Side-chain changes at the interface between a minibinder and PhnG

The binder covers a stretch of β-sheet, an adjoining loop and part of a helix on PhnG, a phosphonate C-P lyase system protein from Micrococcales. This surface mixes nonpolar side chains with several arginines. All structures and outcomes described here are computed predictions, and none has been tested by experiment.

Target sequence: MSSTDAIAERQQWMAVLALAEVSELSAAWEAWEEKPQVERIRGPESGIVMVRGRIGSGGDRFNLGEATVVRASVRLSGGPLNEDAFGHSYVLGSNPDHAWYSAVFDGMLATTQLREKVQQAVIRPLQHAHELREAAALADAQSTKVDFLTFAREN

Starting binder, 63 residues: QEEEEEEEEELEEAPFGEPHEPFVKEILKKFLSKKLLKKLKEVEIRFYGPDGKLRERIRIRLQ

In silico complex, binder last:
């Protein structure tokens, strides 16, 4: 398995965790059996992300925007784990619980002992719920778009 | 011209390497249009903690 595949898989589950509703994450954690112990290493802590861009190699950077973010890091131990595992999160918004749950599940997913179980029991249901929300949002946009395109007749 | 030379050498590194890549993609989606992406050579993401101090800086080359 290449490091590119591992990076892509982690990108997938971290994106799903970041886009989930906190109530979904809370429910998944409450339902989880054989929880590892969780120790906070960093945060959850809020901060500001500033995004800057540069057009040329010699030009100054300019601000593109700012957003509130919460980040967290945790250590997982015990339970089904053979060794300590570490999880991280950066979540847009201001919800410390969102960051905490995301970091915890990220750490569980980093382990071979729990990865497939968390993928199946947590990540895939969350991804499906997100896809349903996106489909509803797209249907609203396409309804507006279809009304506009009635004059032009395009599918 | 060289504002990034005002380095924040006291930057806090991520404790376990580079966990930021999925977050970076979310940030890029939030702040960058397709038109702007074609013009930019580099994007910098700076995280400031609750004390207002720069904690982390990530630079991404786009071109």

The binder's first strand pairs with the backbone of target Ile48, Met50, Arg52 and Arg54, while its second helix lies across the sheet. Each mutant is made from, and compared with, the best design so far, called the baseline. Residues belong to the binder unless assigned to the target.

(1) Carrying Glu12→Asp + Glu26→Arg + Ile27→Val, the modelled complex appears more stable than the starting one. Asp12 keeps a salt bridge to target Arg71 and adds one to target Arg42. In the second helix, Arg26 reaches target Leu92, and Val27 exchanges target Val51 for target Val49 and Leu92. Their contributions cannot be separated, and all three enter the baseline.

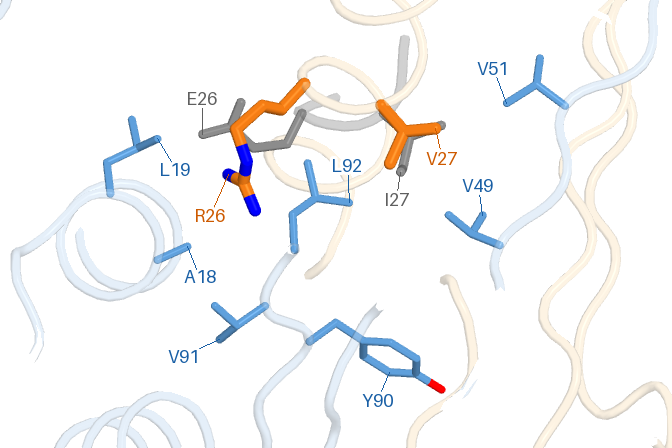
Ile27→Val + Glu26→Arg near target Val49, Val51 and Leu92, with old side chains gray, new ones orange and target residues blue. Only one of the repeated predictions is pictured each time, with dashes for its possible hydrogen bonds; the text counts only contacts that most of the models share.

(2) Once Glu44→Met is introduced, the predicted interaction weakens sharply. In the first strand, Glu44 lies against target Arg52 and Arg61, forming a salt bridge with the former. Methionine retains only the backbone hydrogen bond, which suggests that the negative charge matters.

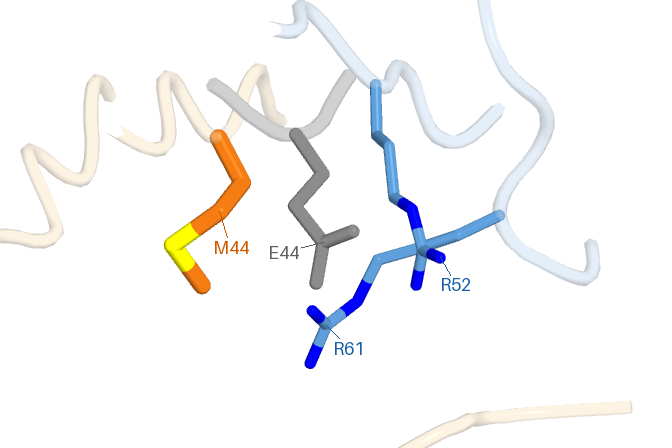
Glu44→Met beside target Arg52 and Arg61.

(3) According to the prediction, Glu21→Tyr + Phe23→Arg + Arg26→Lys makes the binder far worse at holding the target. All three helix positions lose their contacts, and the binder shifts. A likely cause is placing a charge where Phe23 rests on target Val69, Tyr90 and Leu92, although that change is not isolated.

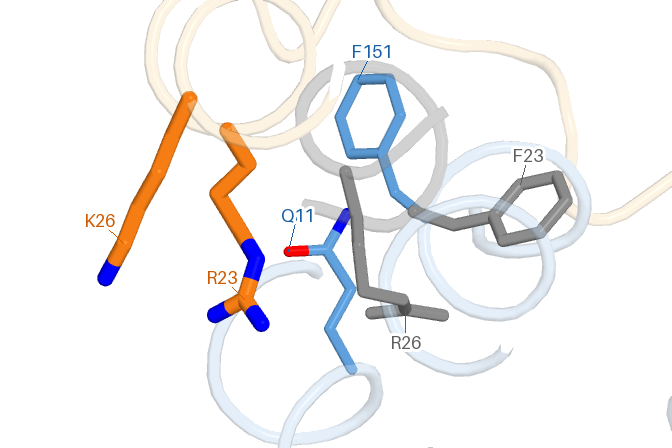
Phe23→Arg + Arg26→Lys with target Gln11 and Phe151, the old binder superimposed on the new pose.

(4) Glu18→His + Phe23→Tyr + Lys39→His + Arg59→Gln, set against the baseline, gives much weaker predicted binding. Loop residue 18 loses its backbone hydrogen bond to target Gln11, and Gln59 only grazes target Arg61. Tyr23 keeps the old ring's partners, but its hydroxyl may be costly in such nonpolar surroundings.

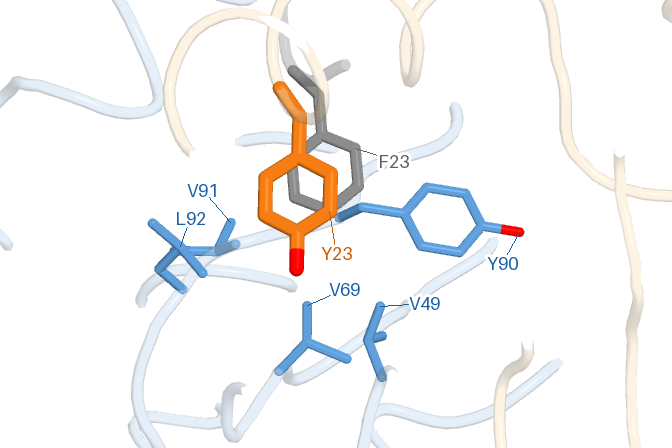
Phe23→Tyr among target Val69, Tyr90 and Leu92.

(5) Relative to the baseline, Glu3→Ala + Phe31→Leu + Glu44→Ala + Pro50→Ile is predicted to give a far poorer binder. Ala44 cannot form the salt bridge to target Arg52, and the smaller Leu31 no longer reaches target Ala67. Given mutant 2, the missing charge could explain much of this.

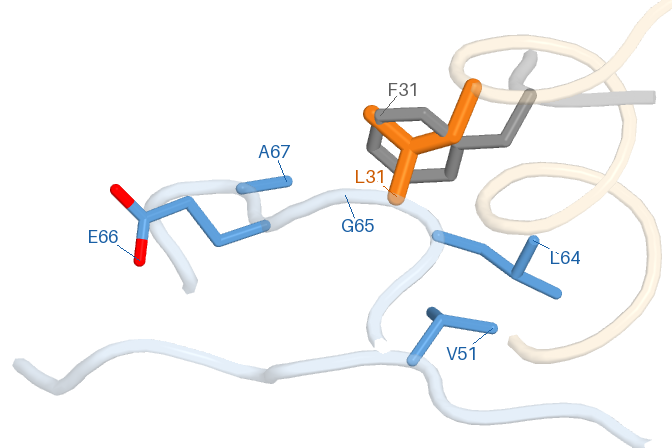
Phe31→Leu near target Val51, Gly65, Glu66 and Ala67.

(6) When Phe47→Gln is introduced into the baseline, predicted binding declines. This strand position gives up ring contacts with target Gly47, Val69, Arg71 and Tyr90. Glutamine touches target Val49 and hydrogen-bonds to target Arg71, apparently too little to replace a broad aromatic face.

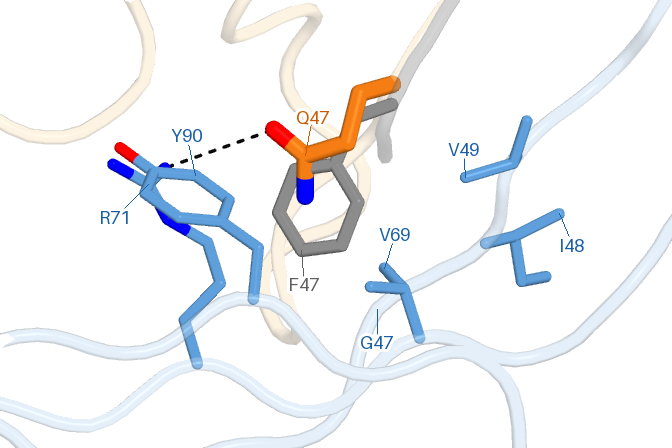
Phe47→Gln among target Val49, Val69, Arg71 and Tyr90.

(7) Carrying Glu18→Val + Lys41→Leu + Glu44→Trp + Glu56→His, the modelled complex appears far less stable than the baseline. Trp44 spreads over target Arg52, Gly53, Arg54 and Arg61, and His56 hydrogen-bonds to target Arg71 and Tyr90. These gains seem unable to offset losing the salt bridge at position 44 and the backbone bond at 18.

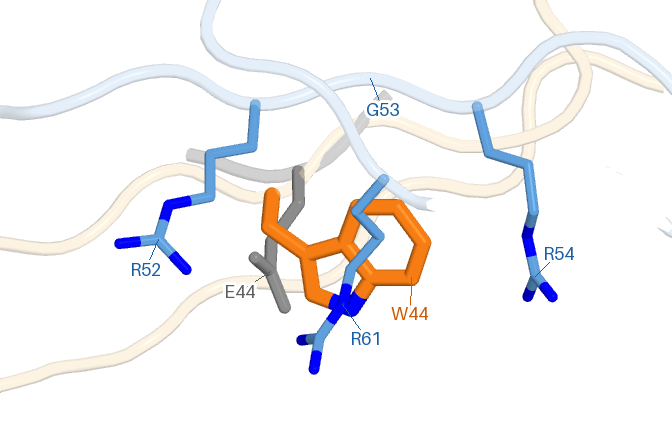
Glu44→Trp beside target Arg52, Gly53, Arg54 and Arg61.

(8) Once Pro19→Glu is introduced, the predicted interaction strengthens. This loop residue stays against target Arg10 and now also meets target Met14. Longer reach and a negative charge near arginine may both help, although no salt bridge appears. Glu19 joins the baseline.

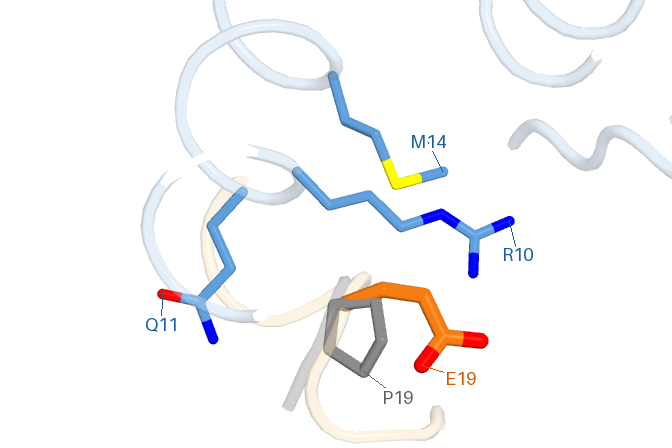
Pro19→Glu near target Arg10, Gln11 and Met14.

(9) According to the prediction, Glu19→His + Pro22→Gln + Glu42→Asp + Arg59→Glu makes the binder worse at holding the target. Glu59 turns a like-charge encounter with target Arg61 into a salt bridge, and Asp42 preserves the existing ones. However, His19 scarcely reaches target Arg10 and Met14, and Gln22 loses target Ala15, so reduced contact with the target helix may dominate.

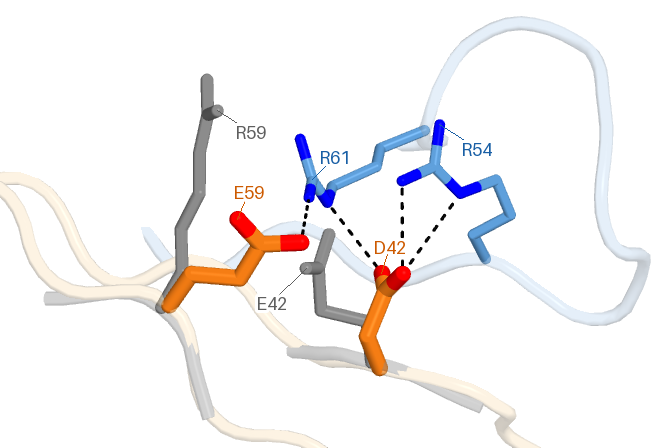
Glu42→Asp + Arg59→Glu beside target Arg54 and Arg61.

(10) Glu5→Gln + Leu32→Glu + Glu44→Ile, compared with the baseline, is computed to bind much more weakly. Residue 32 leaves target Leu64, and residue 5 remains outside the interface. Ile44 still touches target Arg61 but lacks the salt bridge to target Arg52, again a probable cause.

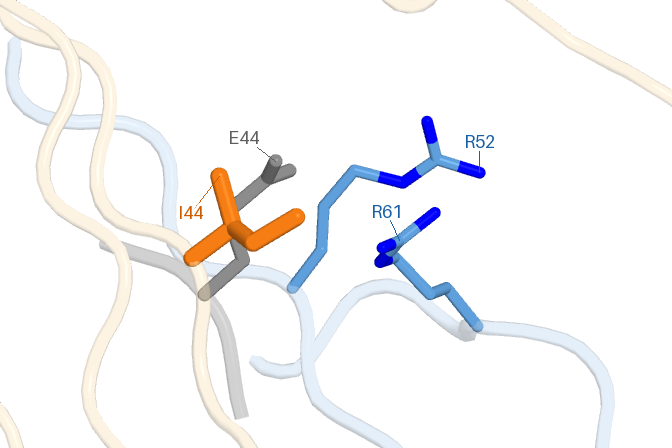
Glu44→Ile beside target Arg52 and Arg61.

(11) Relative to the baseline, Glu44→Gln + Arg46→Tyr + Phe47→Trp + Arg59→Lys yields a far poorer predicted binder. Tyr46 settles against target Met50 and Arg52, while Trp47 trades target Val69 for target Val49. Gln44 has glutamate's shape but cannot form its salt bridge, which again points to charge, though the other changes may contribute.

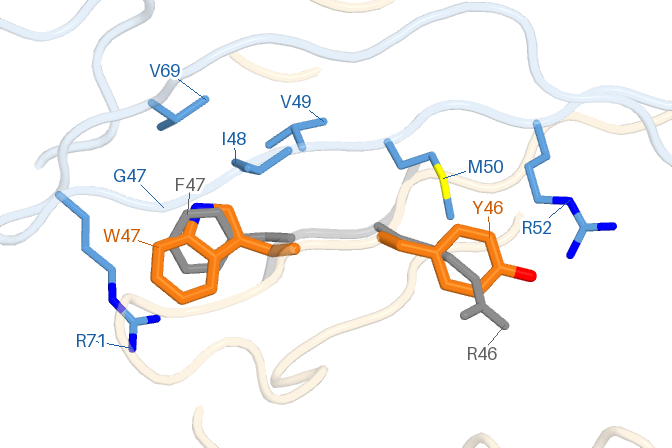
Phe47→Trp + Arg46→Tyr near target Val49, Met50, Arg52 and Arg71.

(12) When Glu13→Asp + Lys41→Ser + Arg46→Asp + Phe47→Tyr is introduced, predicted binding improves. Loop residue 13, previously unengaged, forms a salt bridge with target Arg42 and a hydrogen bond with target Tyr90. Ser41 adds hydrogen bonds to the backbone of target Arg54 and Gly56. Asp46 replaces a like charge beside target Arg52 with a salt bridge, and Tyr47 retains aromatic packing while hydrogen-bonding to target Arg71. Any of these could help, and all four enter the baseline.

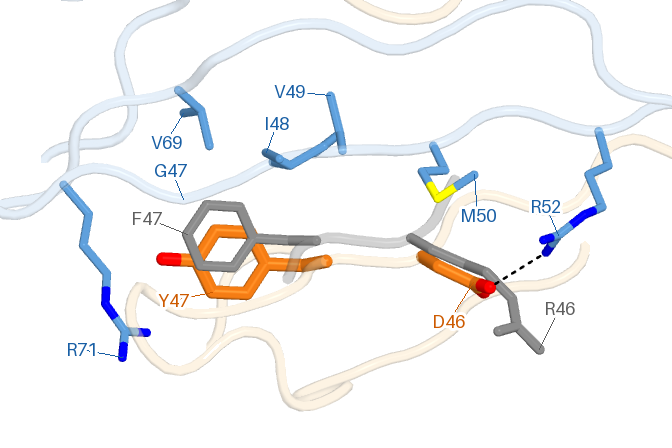
Phe47→Tyr + Arg46→Asp near target Val49, Arg52, Val69 and Arg71.

(13) Carrying Glu19→Leu + Phe23→Val + Lys29→Arg, the modelled complex appears much less stable than the baseline. Phe23 contacts target Val49, Val69, Tyr90 and Leu92, whereas valine reaches only the tyrosine. The binder shifts, and Leu19 moves from target Arg10 to target Met14, His88 and Tyr90. Valine is probably too small to anchor the helix.

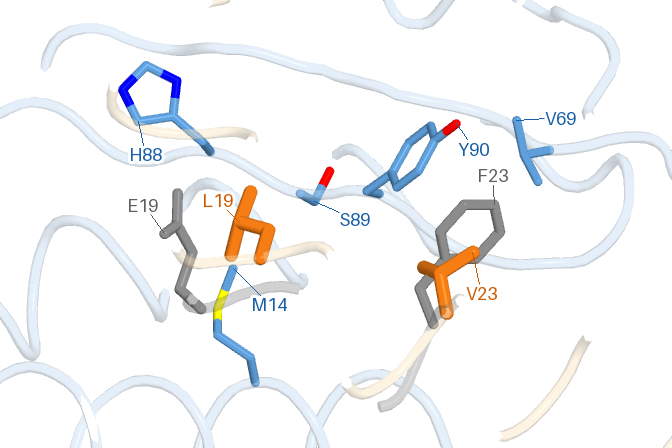
Glu19→Leu + Phe23→Val near target Met14, Val69, His88 and Tyr90, the old binder superimposed on the new pose.

(14) Once Val27→Ile + Phe31→Tyr + Ser41→Asp is introduced, the predicted interaction persists essentially unaltered. Ile27 keeps the same partners, Tyr31 hydrogen-bonds to the backbone of target Glu66 but loses target Ala67, and Asp41 forms a salt bridge with target Arg54. Gains and losses may cancel, and the baseline stands.

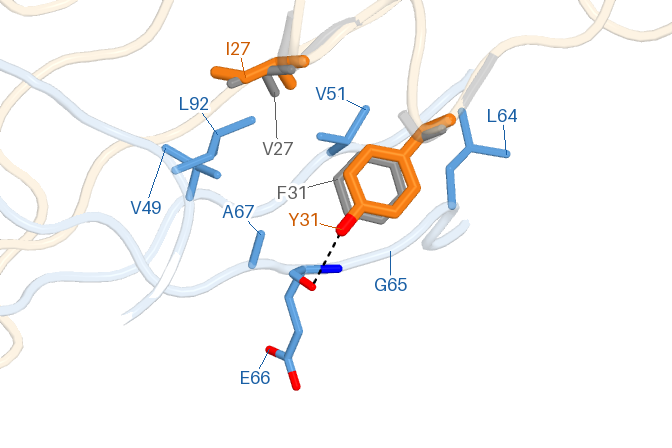
Phe31→Tyr + Val27→Ile near target Val49, Val51, Glu66 and Leu92.

(15) According to the prediction, Asp13→Pro + Glu19→Asp + Ser41→Asp + Asp46→Ser makes the binder worse at holding the target. Positions 19 and 41 gain salt bridges to target Arg10 and Arg54, while 13 and 46 lose theirs to target Arg42 and Arg52. The location of a charge pair therefore seems to matter.

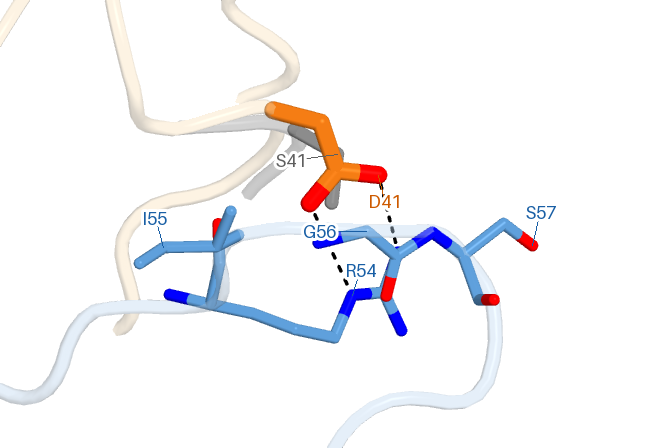
Ser41→Asp beside target Arg54, Gly56 and Ser57.

(16) Leu32→Val, set against the baseline, is about equivalent in predicted binding and is not retained. The shorter loop side chain only brushes target Leu64, suggesting that leucine's fuller contact contributes little.

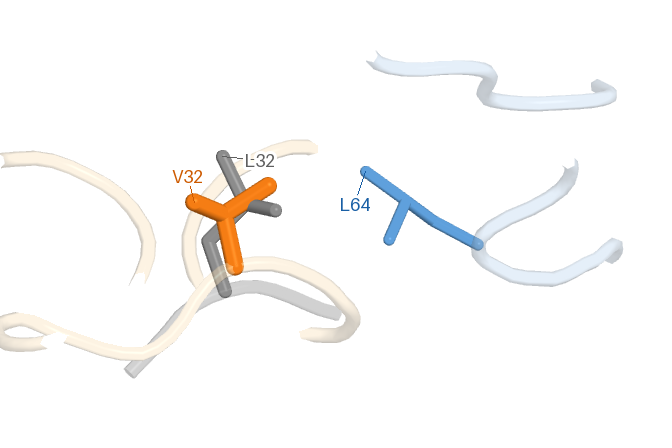
Leu32→Val beside target Leu64.

(17) Relative to the baseline, Tyr48→Phe is expected to give a roughly equivalent binder. Backbone pairing with target Ile48 survives, and the ring rests on target Met50. The hydroxyl appears dispensable, though the baseline keeps tyrosine.

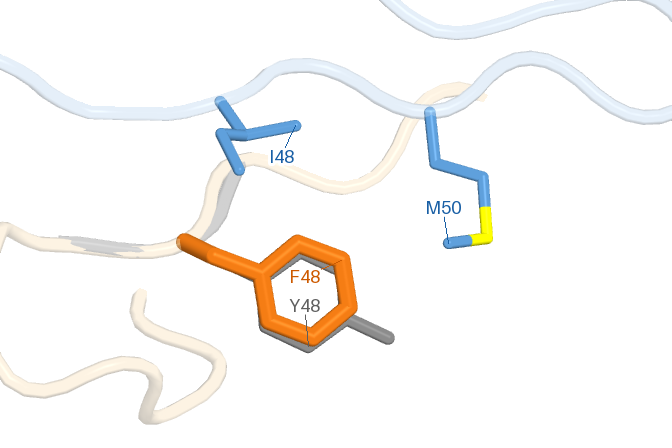
Tyr48→Phe beside target Ile48 and Met50.

(18) When Glu19→Arg + Val43→Arg + Ile45→Leu + Asp46→Glu is introduced, predicted binding declines steeply. Arg19 and Arg43 bring positive charge near target Arg10 and Arg52, respectively, and Leu45 loses target Val51. Glu46 still pairs with target Arg52, but Glu44 loses its own salt bridge there. Repulsion and this disruption plausibly combine.

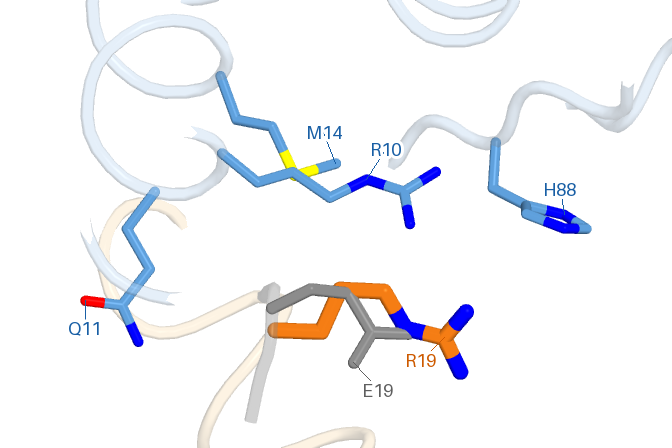
Glu19→Arg near target Arg10 and Met14.

(19) Carrying Leu11→Asn + Pro15→Trp + Asp46→Gln, the modelled complex appears less stable than the baseline. Asn11 abandons target Ile41, and neutral Gln46 forfeits the salt bridge to target Arg52. Trp15 reaches target Arg71, but Tyr47 loses its hydrogen bond to that residue, and the added bulk apparently fails to compensate.

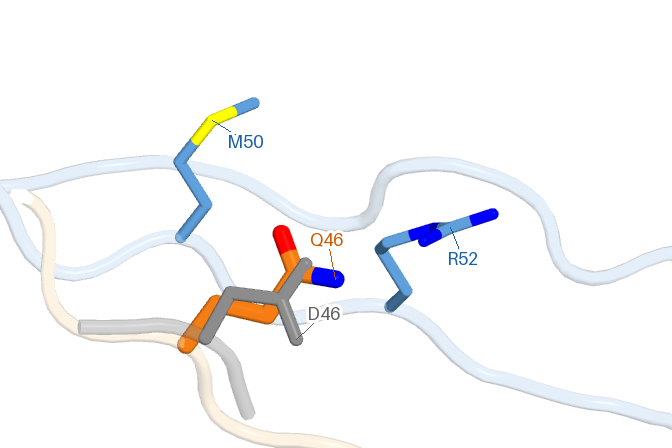
Asp46→Gln beside target Met50 and Arg52.

The best design overall is mutant 12, which is predicted to bind far better than the start. It accumulates Glu12→Asp + Glu13→Asp + Pro19→Glu + Glu26→Arg + Ile27→Val + Lys41→Ser + Arg46→Asp + Phe47→Tyr.

Final sequence: QEEEEEEEEELDDAPFGEEHEPFVKRVLKKFLSKKLLKKLSEVEIDYYGPDGKLRERIRIRLQ

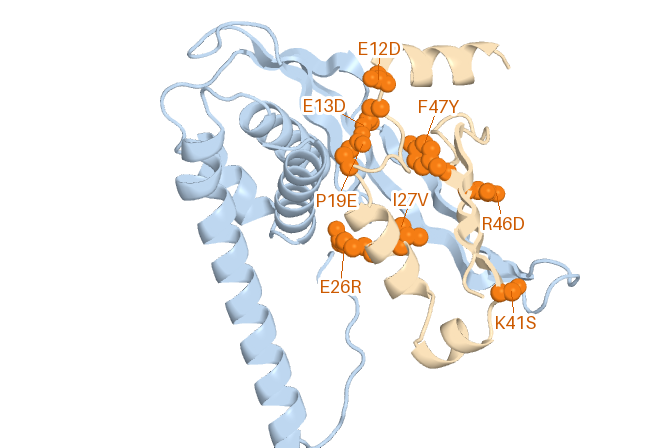
The final complex, with the target pale blue, the binder pale orange and side chains that differ from the start as orange spheres.

The predictions favor a binder strand that pairs with the target sheet and presents acidic side chains to its arginines. The evidence is clearest for Glu44, beside target Arg52 and Arg61, since every mutant lacking it fares far worse. Glu19, near target Arg10 and Met14, helps as a single change, whereas Asp13 and Asp46 are supported only in combinations.

On the nonpolar patch around target Val49, Val69, Tyr90 and Leu92, the predictions favor Phe23 and a phenylalanine or tyrosine at position 47. Conservative changes appear tolerated at 32 and 48, and possibly at 27 and 31. The changes to avoid, by the same predictions, are neutralizing the acids facing target Arg52, adding positive charge beside target arginines, and replacing the rings at 23 and 47 with small or polar side chains.